# Designing a minibinder against a Streptomyces DUF6233 protein

The target is a DUF6233 domain-containing protein from Streptomyces.

Target sequence: MNDLPADLPRLHVIRTWLDLQLQTVDEAIRAAEQQAEEDAAAPGWWVQWRRRRIGRPRTGVLHRTGCWLPGTPDLTATELVAALAEHGDRIETCPVCQPDRPEA

Starting binder sequence: HLLAKVDPRYEDELLDLAIKAADKYIDRLSEDELEKMGDIMLDYFINKNMDKIAPGFSEREKDELEEEFKREYMRRFLKHVEELKRRRQ

Co-folded model of the target and the binder:
């Protein structure tokens, strides 16, 4: 940096090297942005279905990832909206993980 | 009573786990939310373990057992929650 050469050939080689480093950083930024988009689309919710009873519709409890009960999240935000539209009167929310609260 | 045919350790162990969970959240949840918590724990356990608890029961017998189990478990759970609240005063 403070010890840059004074001649044009070496300055151009240094600039070329920096251009290659910038390309590498740009590729890493793109990959990180893609991963963040994939993480945001990842399943974050799951429904704990109660045991089916004879002659009754099935009911369930909605949980978020990391709830006090173990469950494998299998609903994205879009799938959650669809599930609540179809089954919402039979699905209640877990009071511990409070899945109906917006993220800050 | 179908519950009399079930190993009582299932209820005792579930209750102990549920009380430990309630103690952890007792200052954050209302009485209604604590009741729901106990109910949710039972439903989770029953859904995973009914065939182990009640081998050879018909589906009608399983429905009856679940109702008996829930009544006794919830009675005991809520009694312990009240004791936990009293000790914190």
């Amino acid at each position: 940096m403070n010890d840059l050469p004074a001649d044009l050939p070496r300055l151009h080689v240094i600039r070329t090297w920096l251009d290659l480093q910038l390309q590498t950083v740009d590729e890493a930024i793109r990959a990180a942005e893609q991963q963040a988009e994939e993480d945001a689309a990842a399943p974050g919710w799951w429904v704990q279905w109660r045991r089916r009873r004879i002659g009754r519709p099935r009911t369930g409890v909605l949980h978020r990832t990391g709830c006090w009960l173990p469950g494998t999240p299998d609903l994205t935000a879009t799938e959650l909206v669809a599930a609540l539209a179809e089954h919402g009167d039979r699905i209640e929310t877990c009071p511990v993980c409070q899945p109906d609260r917006p993220e800050a | 009573h179908l519950l009399a045919k079930v190993d009582p350790r299932y209820e005792d162990e579930l209750l102990d786990l549920a009380i430990k969970a309630a103690d952890k959240y007792i200052d954050r949840l209302s009485e209604d939310e604590l009741e729901k918590m106990g109910d949710i724990m039972l439903d989770y356990f029953i859904n995973k373990n009914m065939d182990k608890i009640a081998p050879g029961f018909s589906e009608r017998e399983k429905d009856e057992l679940e109702e008996e189990f829930k009544r006794e478990y919830m009675r005991r759970f809520l009694k312990h929650v009240e004791e936990l609240k009293r000790r914190r005063q």

Every structure and binding outcome here comes from computation, and none has been measured.

## The central helix and its surroundings

Problem: Is the binder double mutation I40A/D63E predicted to raise affinity?

Solution: No, predicted affinity falls sharply. In the starting design, binder Ile40 on helix 2 rests against target Val61 and Trp68, while binder Asp63 on helix 3 forms a salt bridge with target Arg51. The variant cannot be placed reliably, and the effects of the two mutations cannot be separated here. The starting design remains the parent sequence.

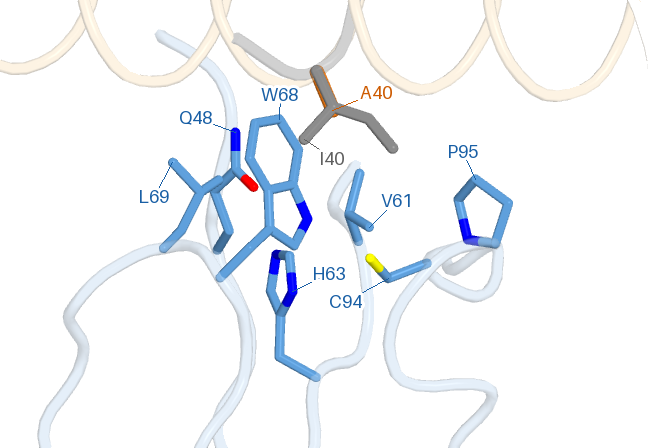
I40A is overlaid on the earlier pose near target Val61 and Trp68, with the old side chain gray, the new one orange and target residues blue. Only one of the repeated predictions is pictured each time, with dashes for its possible hydrogen bonds; some don't hold up in repeat predictions, and the text doesn't count them.

Problem: Is K79E predicted to strengthen or weaken binding?

Solution: It is predicted to strengthen it, and K79E joins the parent sequence. Neither lysine nor glutamate at this helix 3 position keeps a lasting contact with the target, so the contacts do not explain the gain. Long-range attraction to the arginine-rich site is one possibility.

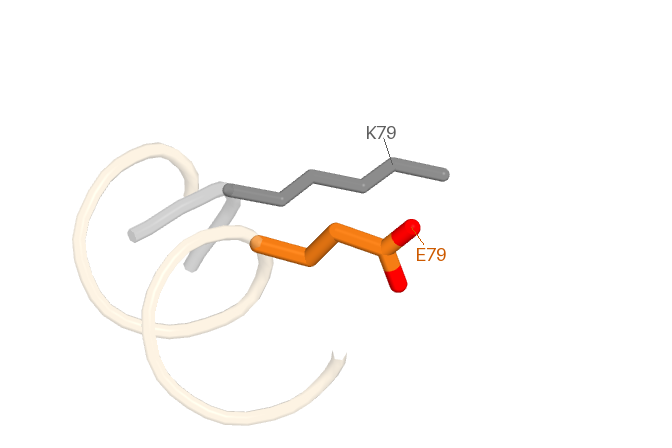
K79E is shown with no target residue close enough to draw.

Problem: True or false: compared with the parent sequence, I40M changes predicted binding very little.

Solution: False; predicted binding deteriorates badly, and no dependable pose emerges. Methionine is hydrophobic like isoleucine, but longer and unbranched, which suggests that shape matters beside target Val61 and Trp68.

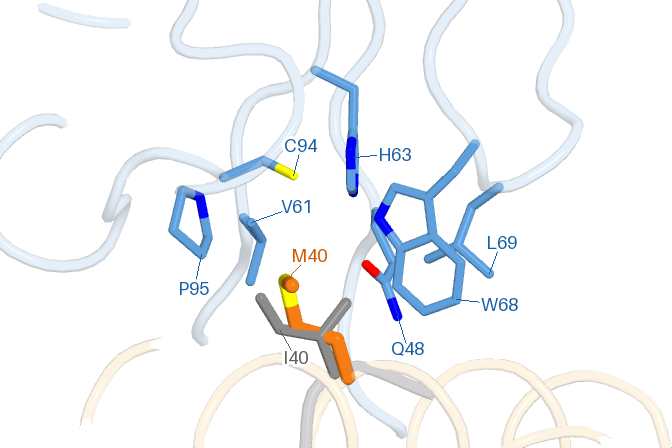
I40M is shown near target Val61, Trp68 and Pro95.

Problem: After N47L, does predicted binding go down?

Solution: Yes, it goes down in the model. Binder Asn47 on helix 2 hydrogen-bonds to the backbone of target Trp49. Leucine cannot make that bond and leans on target Arg51 instead. The lost bond probably outweighs the new contacts, including a salt bridge between binder Glu66 and target Arg53.

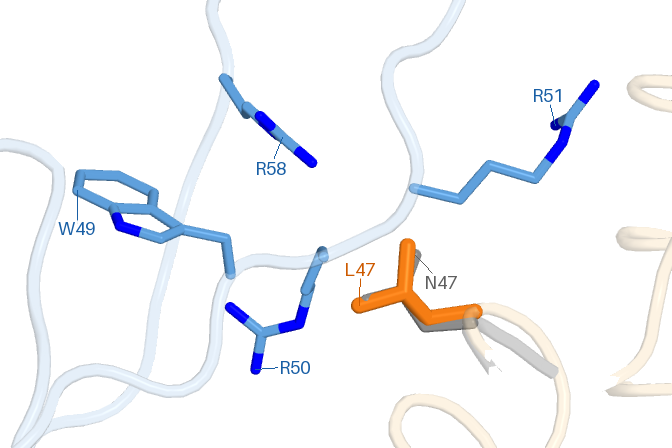
N47L is shown near target Trp49 and Arg51.

Problem: Is M37E expected to be a gain-of-affinity mutation?

Solution: No, it reduces predicted affinity. Both side chains touch target Trp68 from helix 2, but glutamate brings a charge to a largely nonpolar patch, where shedding water is likely costly. Binder Ile40 also loses touch with that tryptophan, while binder Leu29 reaches target Pro95.

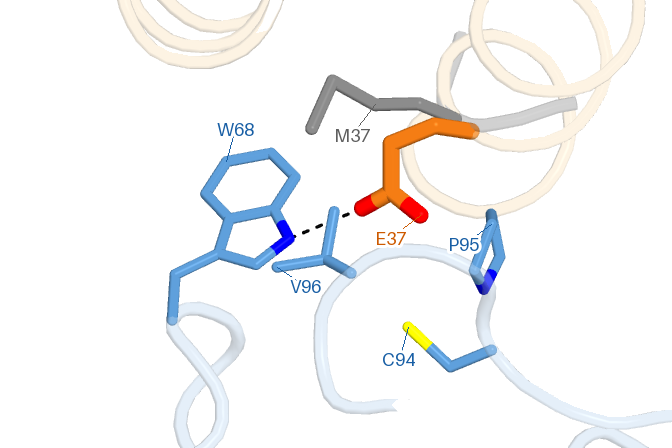
M37E is shown near target Trp68, Pro95 and Val96.

Problem: Is I40K predicted to strengthen or weaken binding?

Solution: It is predicted to weaken it greatly, leaving no trustworthy pose. A long, charged lysine probably suits the hydrophobic surface at target Val61 and Trp68 much less than isoleucine does.

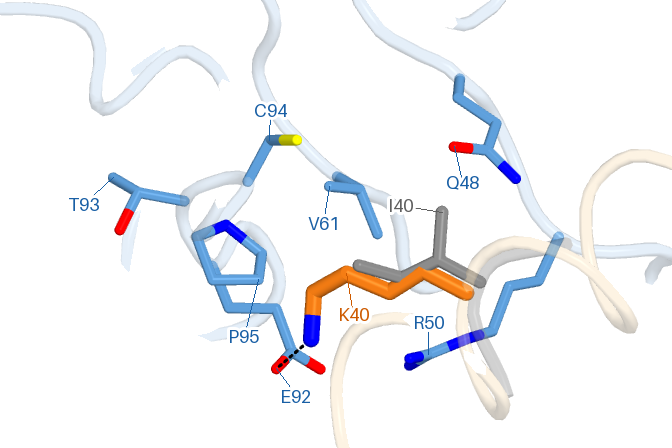
I40K is shown near target Gln48, Val61 and Glu92.

Problem: True or false: I40E makes little difference to predicted binding.

Solution: False; predicted binding is far worse. Binder Glu40 keeps the hydrogen bond from its backbone to target Gln48, touches target Val61 and Cys94, and hydrogen-bonds to target Trp68. The added bond apparently cannot pay for burying a charge.

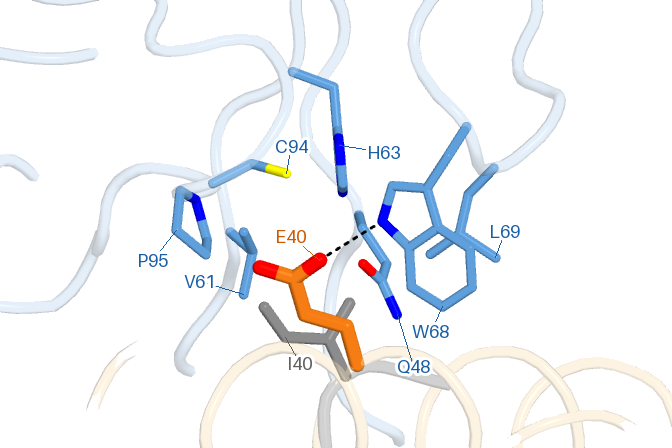
I40E is shown near target Gln48, Val61, Trp68 and Cys94.

## The arginine loop and the interface edges

Problem: Does predicted binding drop after N47K?

Solution: No, predicted binding rises, and N47K is carried forward. Binder Lys47 bonds to the backbone of target Trp49, as asparagine does, and lies against target Arg51, as leucine does. Combining the two may explain the gain, despite the like charge of target Arg58 nearby.

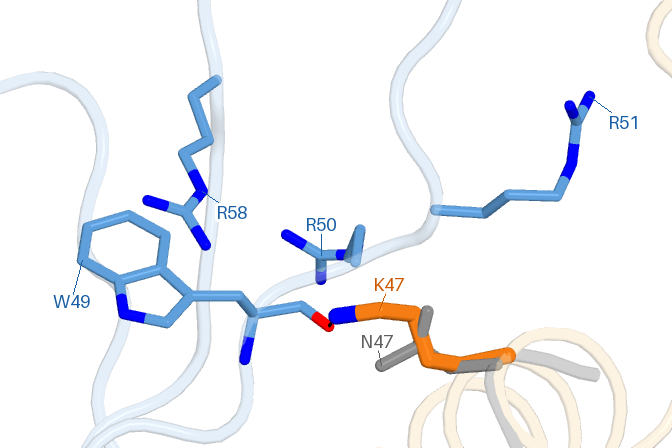
N47K is shown near target Trp49, Arg51 and Arg58.

Problem: Does A21G/D43G bring a predicted gain in affinity?

Solution: No, predicted affinity drops steeply, and the pose becomes uncertain. In the parent sequence, binder Ala21 on helix 1 touches target Trp68, and binder Asp43 on helix 2 forms a salt bridge with target Arg50. Glycine removes both side chains and tends to loosen helices, so either mutation could be responsible.

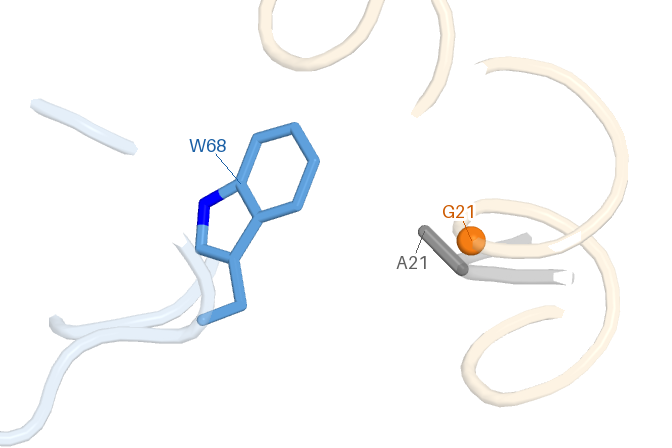
A21G is overlaid on the earlier pose beside target Trp68.

Problem: Is D32E expected to strengthen or weaken binding?

Solution: Neither; predicted binding stays about the same, and the mutation is not kept. This helix 2 position retains its charge and has no persistent target contact in either form.

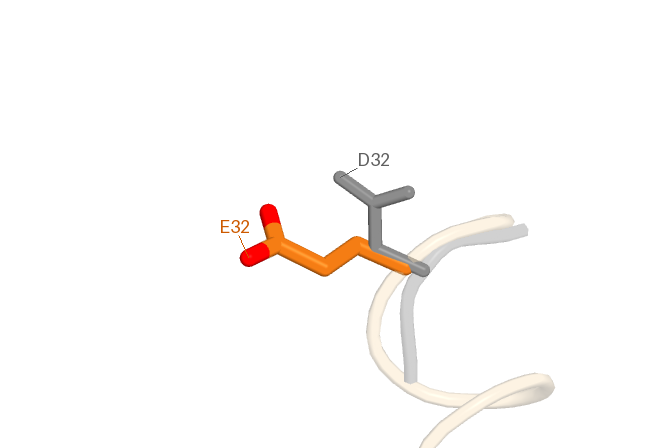
D32E is shown with no target residue within drawing range.

Problem: True or false: K36R/R60F changes predicted binding very little.

Solution: True, so the parent sequence stands. On helix 2, binder Arg36 keeps lysine's contact with target Pro95, adding a salt bridge to target Glu92 and a hydrogen bond to the backbone of target Thr93. On helix 3, binder Phe60 settles against target Ile54, which arginine only grazes. The extra contacts bring no clear benefit.

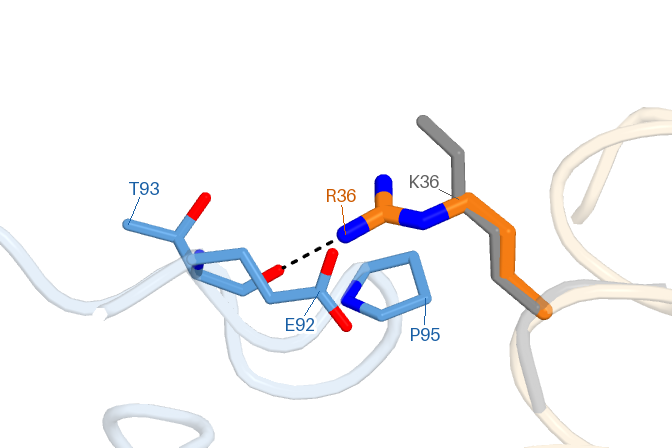
K36R is shown near target Glu92, Thr93 and Pro95.

## The hydrophobic patch

Problem: With I40A alone, does predicted binding go down?

Solution: Yes, predicted binding plunges, with no reliable pose. Binder Ile40 contacts target Val61, Trp68 and Pro95 in the parent sequence, and alanine is probably too small to fill that space. This mutation could therefore account for the earlier I40A/D63E result by itself.

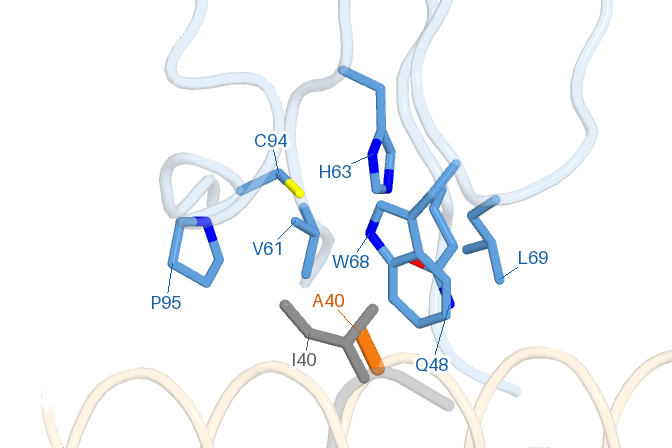
I40A is shown near target Val61, Trp68 and Pro95.

Problem: Is Y25A/M50F predicted to improve affinity?

Solution: No, predicted affinity is much lower. Binder Tyr25 on helix 1 covers target Trp68 and Val96, whereas alanine holds neither. Binder Phe50 on helix 2 keeps methionine's contact with target Arg51, although binder Lys47 loses its own. Losing the tyrosine ring is a plausible cause, but neither mutation is tested alone.

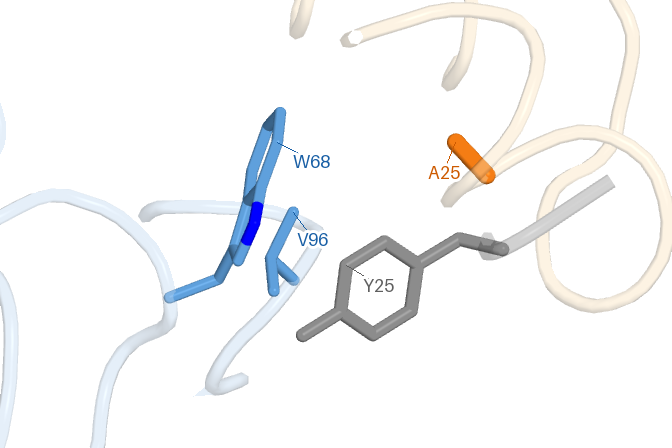
Y25A is shown near target Trp68 and Val96.

## Polar positions on helices 2 and 3

Problem: Is D43L/E67A predicted to strengthen or weaken binding?

Solution: It is predicted to weaken it severely, and no pose is convincing. The mutations remove the acids from two salt bridges, binder Asp43 to target Arg50 and binder Glu67 to target Arg53. Leaving those arginines short of partners is probably costly, though each mutation's share is unknown.

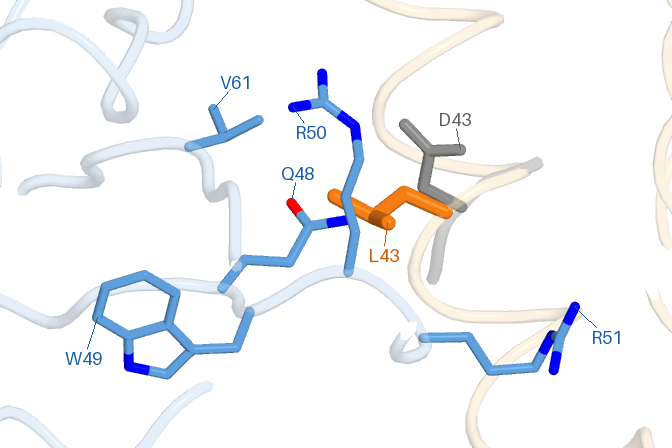
D43L is overlaid on the earlier pose near target Gln48, Arg50 and Arg51.

Problem: True or false: E31L leaves predicted binding nearly unchanged.

Solution: True, and it is not adopted. Neither side chain at this helix 2 position steadily touches the target. Contacts shift around binder Lys47 and Glu66, with little net effect.

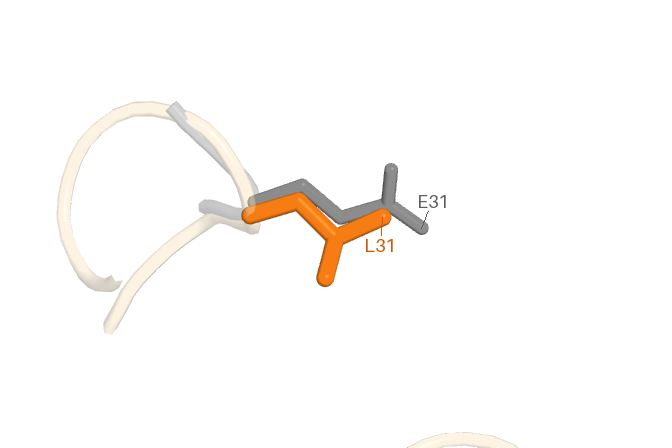
E31L is shown with no target residue near enough to include.

Problem: After L29V/E66D, does predicted binding fall?

Solution: Yes, it falls a long way in the model. Binder position 29, in a loop, only brushes the target in either form. On helix 3, the shorter binder Asp66 pairs with target Arg53 instead of Arg51, and binder Lys47 and Met50 also lose their packing against target Arg51. A looser hold on that arginine may be the cause, but L29V cannot be ruled out.

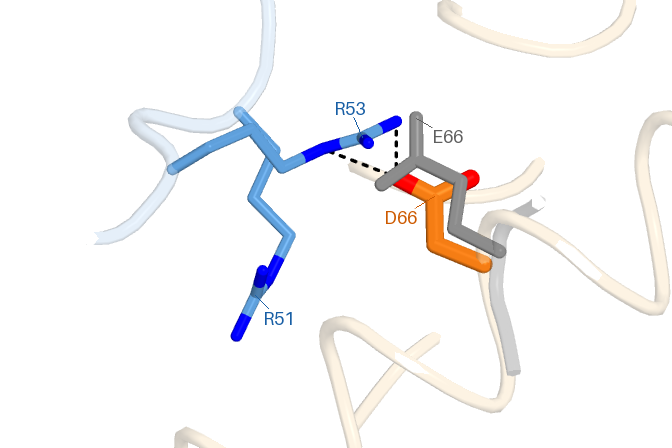
E66D is shown near target Arg51 and Arg53.

Problem: Is Y44Q/E67D predicted to raise affinity?

Solution: Yes, predicted affinity improves, and both mutations are kept. Binder Tyr44 on helix 2 rests on target Leu69 and Pro70. Glutamine gives up the leucine contact but hydrogen-bonds to target Gln48 and the backbone of target Pro70. On helix 3, binder Asp67 preserves the salt bridge to target Arg53. Elsewhere, target Trp68 gains contact with binder Lys24 and loses it with binder Met37 and Ile40. The hydrogen bonds may help, but neither mutation can be credited alone.

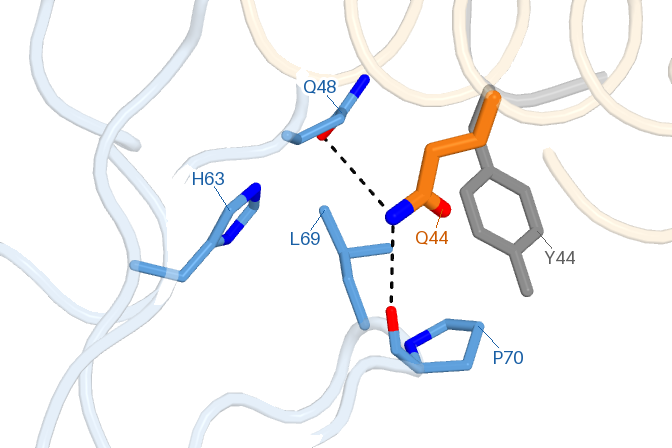
Y44Q is shown near target Gln48, Leu69 and Pro70.

## The whole interface

The best design carries Y44Q/N47K/E67D/K79E. It is predicted to bind far better than the starting design, and its interface is modelled with confidence.

Final binder sequence: HLLAKVDPRYEDELLDLAIKAADKYIDRLSEDELEKMGDIMLDQFIKKNMDKIAPGFSEREKDELEDEFKREYMRRFLEHVEELKRRRQ

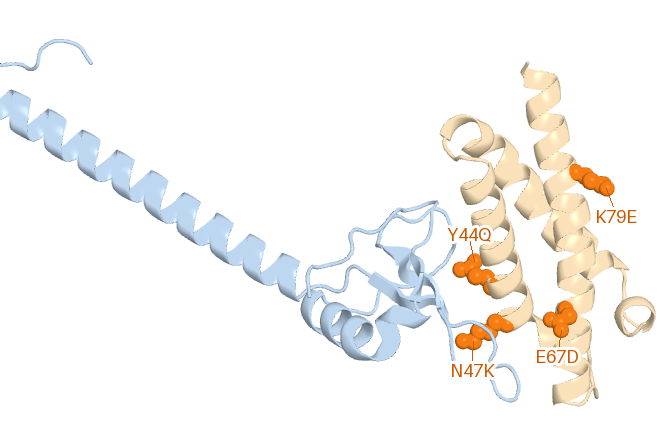
The final complex shows the target in pale blue, the binder in pale orange and the side chains that differ from the start as orange spheres.

The predictions favor a closely fitted hydrophobic center. Binder position 40 needs the fit of isoleucine against target Val61 and Pro95, as alanine, methionine, lysine and glutamate all fare far worse. Around it, binder Ala21, Tyr25 and Met37 cover the patch formed by target Trp68 and Val96.

At target Arg50, Arg51 and Arg53, the predictions favor acidic partners, supplied by binder Asp43, Asp63, Glu66 and Asp67. Binder position 47 does best with a side chain that both hydrogen-bonds and packs, as lysine does. Glutamine at binder position 44, tested only alongside Asp67, suits target Gln48 and Pro70, and binder Glu79 helps without a steady contact.

The predictions argue against adding charge to the hydrophobic patch. Less certainly, because the mutations come in pairs, they also argue against trimming binder Tyr25 or Glu66, putting glycine in the contact helices, and removing the acids that face the target's arginines.